# Substitutions in a minibinder against an Enterococcus CheW-like protein

The target, a CheW-like domain-containing protein from Enterococcus: MEQYVIFMSHQQLFAIRVMDVDRVIEARNFIHLPETEEHILGVYEYQESMIPIIDIRKKLFKEFSQHKDESKVIIGQWNQQLLGLFVEDIKGIYFLEETNYEQDLIRSSLKQSYIEKFLKLDNEVVMLLALDYLFDHNDLQQVSELLDAGDDNYGEING

The starting design, an 86-residue minibinder: MVRIELEQLEDRIFRLSLEDEGRLYEAVFDEDDGSGLTLDVIYSEDEDPELPEAAALRRGDVFVIAVLYRGRIIQVRLAPNESVEV

Here is the predicted structure of the unmutated complex.
């Protein structure tokens, strides 16, 4: 039984392992980078680095998240890289176990590359995000190149 | 510094509390129902305080505890009637 942060996006429940979360912050105005993919909402200064903020709903379902009071950014670390995940609502921290994969696959009708496995919360199916799908190295490199190219200009970016 | 304390109230009933500079939050839970805890505000200097989210699971002599508080993820292990500052 592992510890998970559970969040909502597009009316579906997702999980991220607590060990992969660095911090949760309030949704804020991000510094937009217009030459990036649409699911990259912008960058945020965190621990003296600029990290990209990914709209999870846009990335997975091609629809932008609505900005609400409940919206949060989950800052996670994967392979020593940081990025922010914009989510619509955080449900809390739970200890969850794996569920019957075949039975849950039939019920959810979803088997996508972004799902590492299925978990059970009460009577609902929770999808553990496959972090490899979310941490697109091309997106990270694209953001890095934009920041480097305008170093003098971006060095004056106010958060 | 944040102080996290686990108190045993009855055989299977515990109180998880978090104290942070003029703020105190608590949740009472049965040891079999320690996920998805929202710590209620006991007192806070903030007008509209954000409530901590937590989970606590007994593993032998201790509870494995994770708390989300003001964006911070805190992981500790506490025996009943212990506290820690983090």
């Amino acid at each position: 039984m592992e510890q998970y942060v559970i969040f909502m996006s597009h009316q579906q429940l997702f999980a991220i392992r607590v060990m992969d979360v660095d911090r949760v912050i309030e949704a804020r105005n991000f510094i937009h980078l217009p030459e990036t993919e649409e699911h990259i909402l912008g960058v945020y200064e965190y621990q003296e680095s600029m990290i990209p903020i990914i709209d999870i709903r846009k990335k997975l379902f091609k629809e932008f998240s609505q900005h609400k009071d409940e919206s949060k950014v989950i800052i996670g670390q994967w392979n020593q890289q940081l990025l922010g995940l914009f989510v619509e609502d955080i449900k809390g921290i739970y200890f969850l176990e794996e569920t019957n994969y075949e039975q849950d696959l039939i019920r959810s009708s979803l088997k996508q590359s972004y799902i590492e496995k299925f978990l059970k919360l009460d009577n609902e199916v929770v999808m553990l995000l496959a972090l490899d799908y979310l941490f697109d190295h091309n997106d990270l490199q694209q953001v890095s190149e934009l920041l480097d190219a305008g170093d003098d200009n971006y060095g004056e970016i106010n958060g | 510094m944040v102080r996290i304390e686990l108190e045993q109230l009855e055989d299977r009933i515990f109180r998880l509390s978090l104290e942070d500079e003029g703020r105190l939050y608590e949740a009472v839970f049965d040891e079999d129902d320690g996920s998805g805890l929202t710590l209620d505000v006991i007192y806070s200097e903030d007008e509209d305080p954000e409530l901590p989210e937590a989970a606590a699971l007994r593993r032998g002599d201790v509870f494995v505890i994770a708390v989300l508080y003001r964006g911070r993820i805190i992981q500790v292990r506490l025996a009943p009637n212990e506290s820690v500052e983090v």

The site is mostly β-strand. It takes in the target's stretch from Ile90 to Phe95, its N-terminus, and a patch around Val18, Val21 and Val24. The binder lays side chains from strands 5, 6 and 7 over this largely nonpolar surface, while its loops hydrogen-bond to the target's backbone. Binder Glu50 forms a salt bridge with target Lys72, though it also lies near the like charge of target Glu26.

All structures and binding effects here are computed by a model, not measured.

## S35F

Binder Ser35, in a loop, rests against target Tyr94 and hydrogen-bonds to the backbone of Phe95. With phenylalanine here, the variant scores far below the starting design. The model cannot place it reliably. The ring probably needs more room than this loop has, and it cannot replace the hydroxyl.

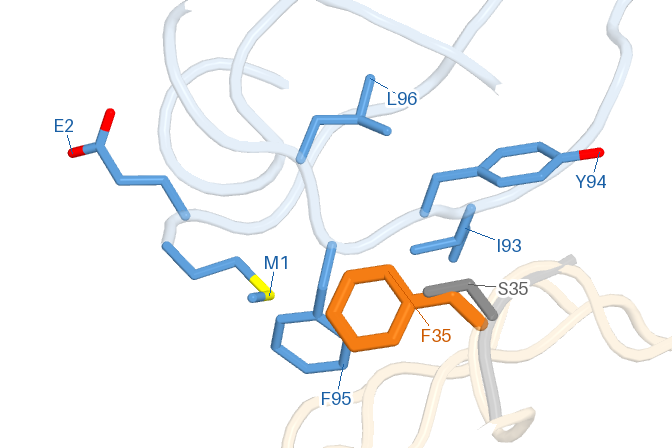
S35F laid onto the earlier design's pose, with the old side chain gray, the new one orange, and target residues including Ile93, Tyr94 and Phe95 blue. Only one of the repeated predictions is pictured each time, with dashes for its possible hydrogen bonds; the text counts only contacts that most of the models share.

## G36V

Next in the loop, Gly36 makes a main-chain hydrogen bond with target Ile93. The calculation strongly disfavors valine and gives no dependable binding mode. Glycine allows close approach and unusual backbone angles, either of which a β-branched residue could obstruct.

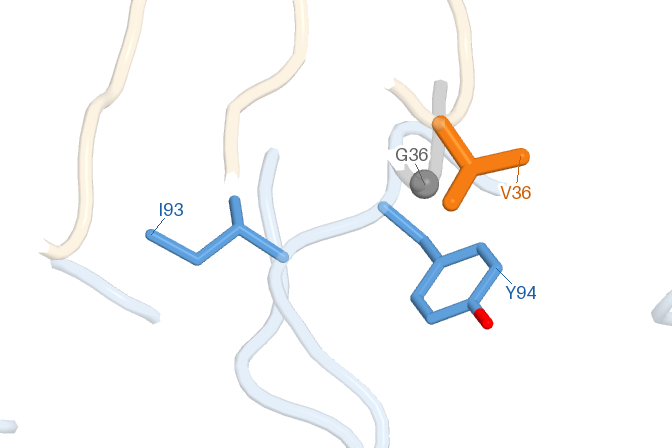
G36V with target Ile93 and Tyr94.

## A55I

On binder strand 5, the methyl of Ala55 meets target Ile93 and Phe95. Isoleucine makes the design much less likely to bind, by the model. Its placement is uncertain, but the space between these hydrophobic partners may hold little more than a methyl.

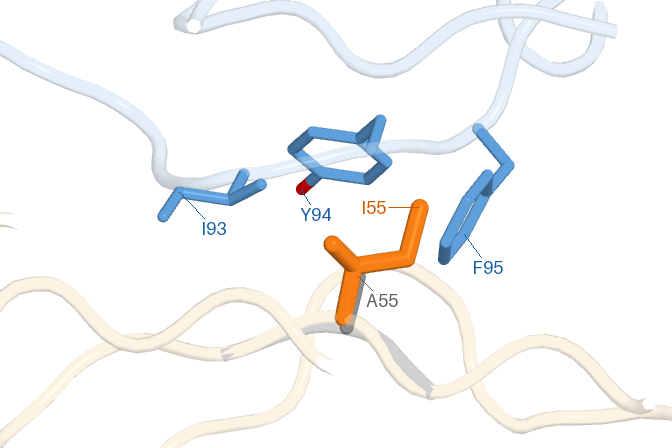
A55I overlaid on the earlier design's pose, with target Ile93, Tyr94 and Phe95.

## G71Q

Binder Gly71, in another loop, hydrogen-bonds to target Val24, backbone to backbone. The glutamine variant falls far below the incumbent, with no convincing complex. Glutamine has the same backbone groups, so the likelier trouble is crowding or a distorted turn.

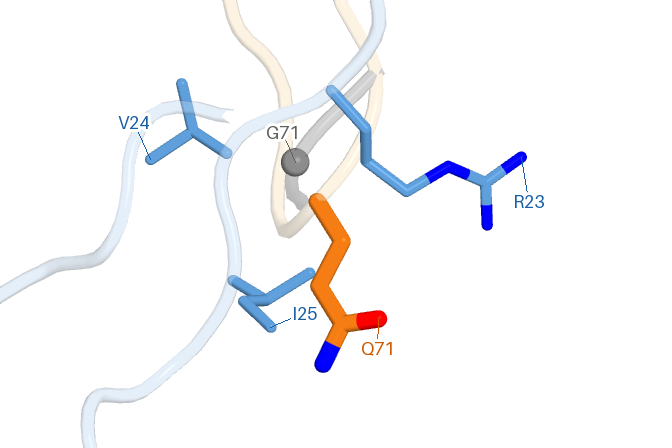
G71Q with target Arg23, Val24 and Ile25.

## I73F

Ile73, on binder strand 7, contacts target Val21. Phenylalanine is heavily disfavored, and the model settles on no clear arrangement. Both residues are hydrophobic, which suggests a problem of shape: a broad, rigid ring may not fit where the branched chain does.

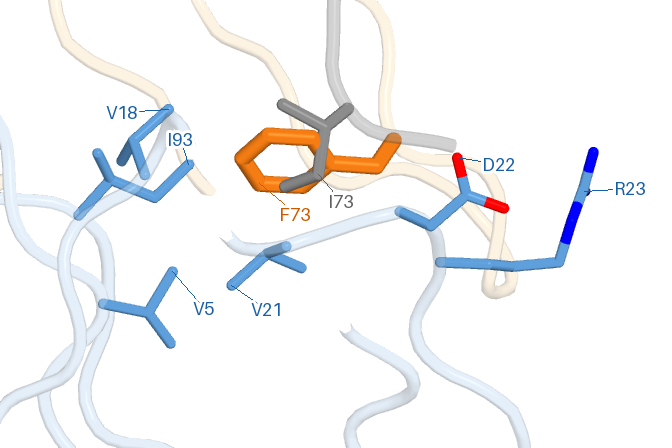
I73F among target residues including Val18, Val21 and Ile93.

## L57M

Leu57, on binder strand 5, lies against target Phe95. Methionine scores above the starting design, and this variant becomes the incumbent. Met57 keeps the Phe95 contact and also reaches target Met1. Its longer, flexible chain plausibly covers more nonpolar surface without pushing its neighbors aside.

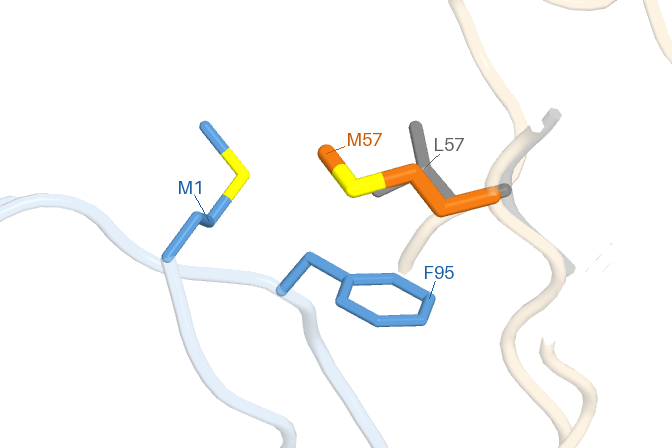
L57M with target Met1 and Phe95.

## A54M

Binder Ala54, also on strand 5, only grazes target Ile93. Methionine here leaves the design far less likely to bind in the model, and no trustworthy pose emerges. So marginal a contact does not explain the drop; the larger residue may disturb the binder's own packing.

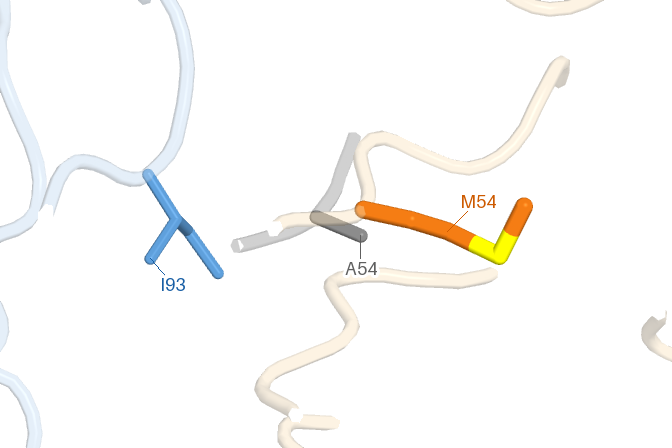
A54M with target Ile93.

## G36M

This substitution puts methionine at binder Gly36, the backbone partner of target Ile93. It scores far below the incumbent, and the complex is poorly defined. Since an unbranched chain fares as badly as valine, the position probably needs glycine's small size or conformational freedom.

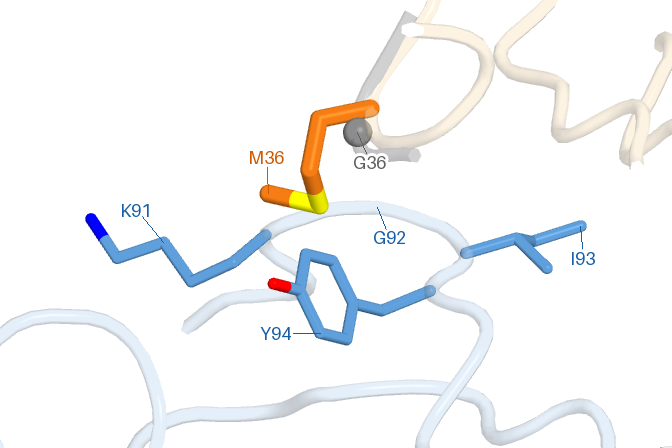
G36M with target Lys91 through Tyr94.

## I73Y

Tyrosine replaces binder Ile73, which sits against target Val21. The calculation disfavors it by a wide margin, again without a reliable docking. Both aromatic residues do poorly, with or without a hydroxyl, which points to the ring as the obstacle.

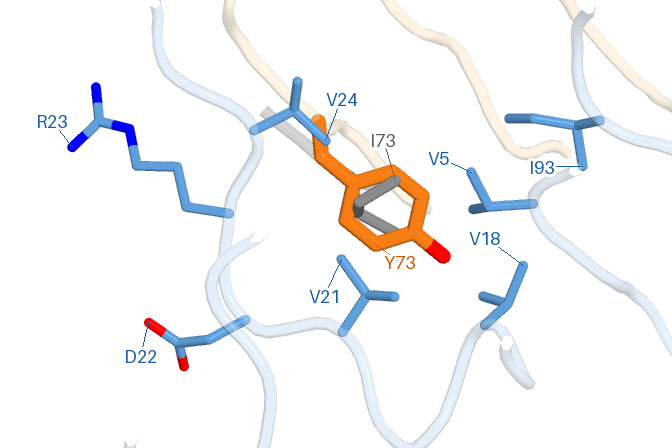
I73Y among target residues including Val18, Val21, Asp22 and Arg23.

## E53Y

Glu53, on binder strand 5, touches target Gly92. Tyrosine is favored, and it joins Met57 in the new incumbent. Tyr53 lies along target Ile90, Lys91 and Gly92 and hydrogen-bonds to the backbone of Ile90. Elsewhere, binder Val64 gains a backbone hydrogen bond with target Gln3. A glycine leaves the target strand's main chain exposed, which likely suits a flat ring tipped with a hydroxyl.

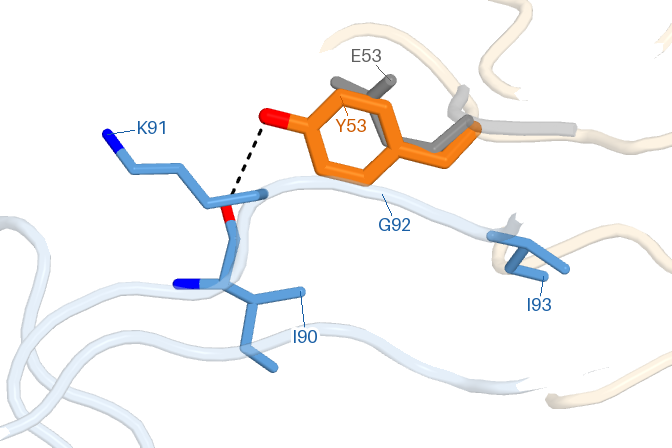
E53Y with target Ile90 through Ile93.

## L51P

Binder Leu51 sits in a loop and has no persistent contact with the target. Proline scores level with the incumbent and is not kept. It too stays off the target, and the loop apparently tolerates its restricted backbone.

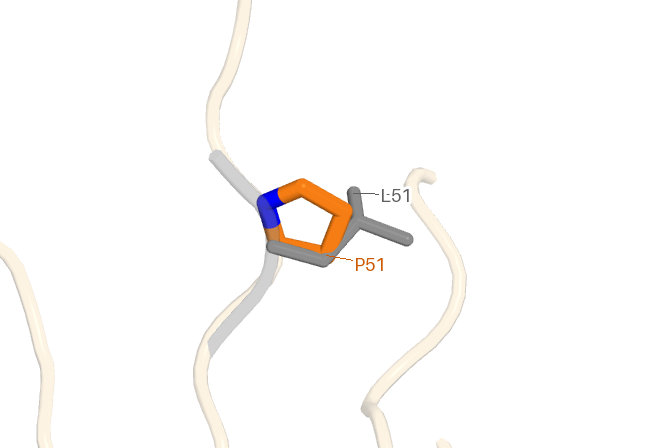
L51P, with no target residue near enough to draw.

## S35I

In the incumbent, binder Ser35 touches target Tyr94 and Phe95 and hydrogen-bonds to the latter's backbone. Isoleucine is strongly disfavored. Ile35 contacts Phe95 and bonds to it through the main chain, but the Tyr94 contact goes. So do the hydrogen bonds from binder Gly36 to target Ile93 and from binder Val64 to target Gln3. As with phenylalanine, bulk seems to keep the loop from seating.

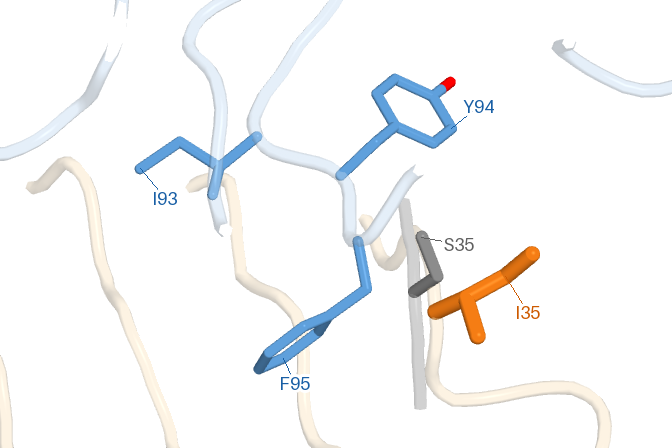
S35I with target Ile93, Tyr94 and Phe95.

## T38V

Thr38, a binder loop residue, makes no lasting contact with the target. Valine is about as likely to bind, by the model, so threonine stays. Val38 does not engage the target either, and exchanging a hydroxyl for a methyl here seems to matter little.

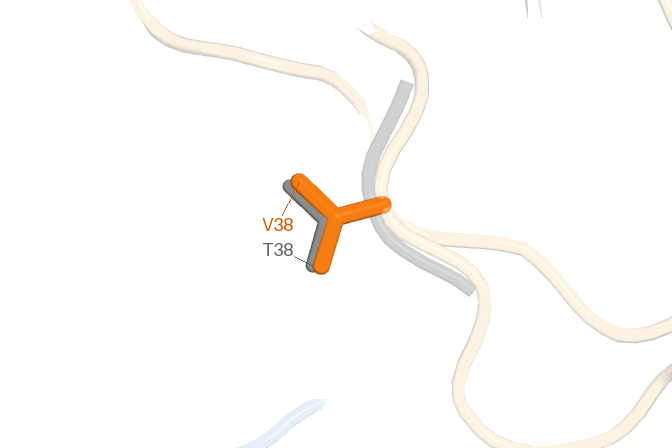
T38V, with no target residue within drawing range.

## D11E

Binder Asp11 is another loop residue without a regular partner on the target. The calculation is indifferent to glutamate, and the incumbent stands. Glu11 keeps the charge and finds no partner. A backbone hydrogen bond between binder Arg70 and target Arg23, present in the starting design, reappears without evident benefit.

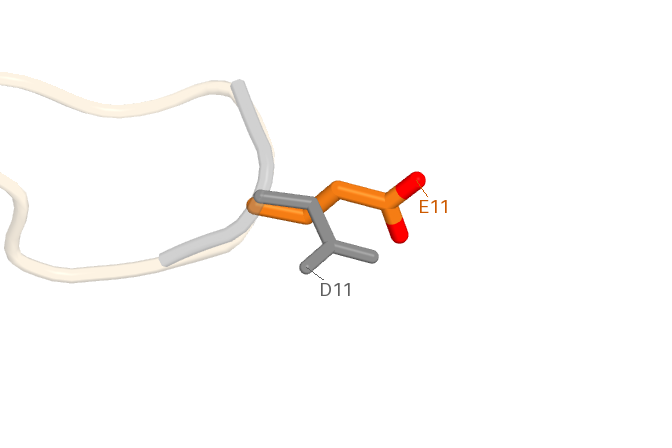
D11E, with no target residue close enough to show.

## Y53Q

Binder Tyr53 covers target Ile90 to Gly92 and bonds to the Ile90 backbone. Glutamine scores below it, so tyrosine is retained. Gln53 touches only Gly92, as the original glutamate did. Because glutamine is neutral, this suggests that tyrosine's advantage comes from its ring and hydroxyl, beyond any effect of removing a charge.

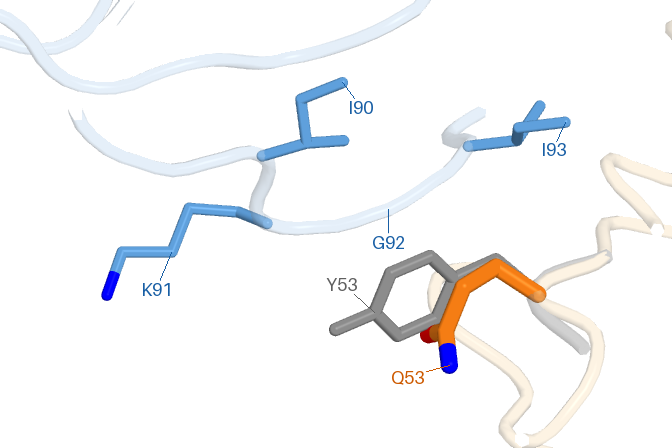
Y53Q with target Ile90, Lys91, Gly92 and Ile93.

## S35G

Glycine removes the side chain of binder Ser35, the neighbor of target Tyr94 and Phe95. The variant scores about the same as the incumbent and is not carried forward. Gly35 makes a main-chain hydrogen bond with target Phe95, which binder Val64 now also touches. Binder Tyr53 no longer rests on target Ile90, and binder Gly36 and Val64 lose their hydrogen bonds to the target. Those same bonds vanish in S35I, so their loss alone is unlikely to explain that variant's fall. Size better fits all the residues tried here.

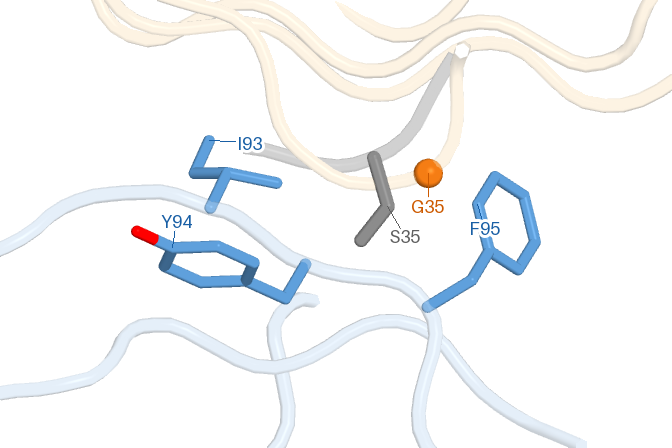
S35G with target Ile93, Tyr94 and Phe95.

## L57M+E53Y

The best design overall carries L57M+E53Y and is far more likely to bind than the start, by the model, with a confidently predicted interface.

Its sequence: MVRIELEQLEDRIFRLSLEDEGRLYEAVFDEDDGSGLTLDVIYSEDEDPELPYAAAMRRGDVFVIAVLYRGRIIQVRLAPNESVEV

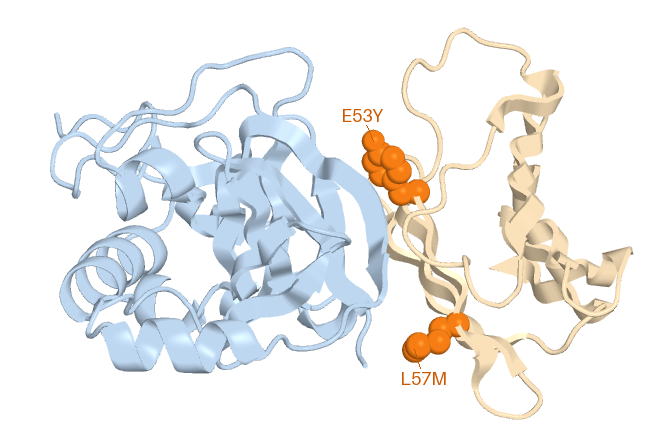
The whole final complex, with the target pale blue, the binder pale orange, and the side chains changed by L57M+E53Y as orange spheres.

## What the target wants from a binder

The predictions favor a binder whose strand 5 follows the contour of target Ile90 to Phe95. That means tyrosine at binder position 53, over target Gly92 and bonded to the Ile90 backbone; a small alanine at 55, against the bulkier target Ile93 and Phe95; and a flexible methionine at 57, spanning target Phe95 and Met1.

Where the binder's loops meet the target's backbone, the calculation prefers very small residues: serine or glycine at 35, and glycine at 36 and 71. Against target Val21, it prefers the aliphatic Ile73. Binder Ala66, Leu68 and Gln75 contact target Ile93, Val24 and Val18 respectively, and binder Glu50, Arg59 and Val64 add polar links, but none of these is varied, so their preferences remain open.

The substitutions to avoid, by the model, are added bulk at binder positions 35, 36, 54, 55 and 71, aromatic rings at 73, and glutamate or glutamine at 53. The changes tried in loops away from the target, at 11, 38 and 51, bring no predicted gain.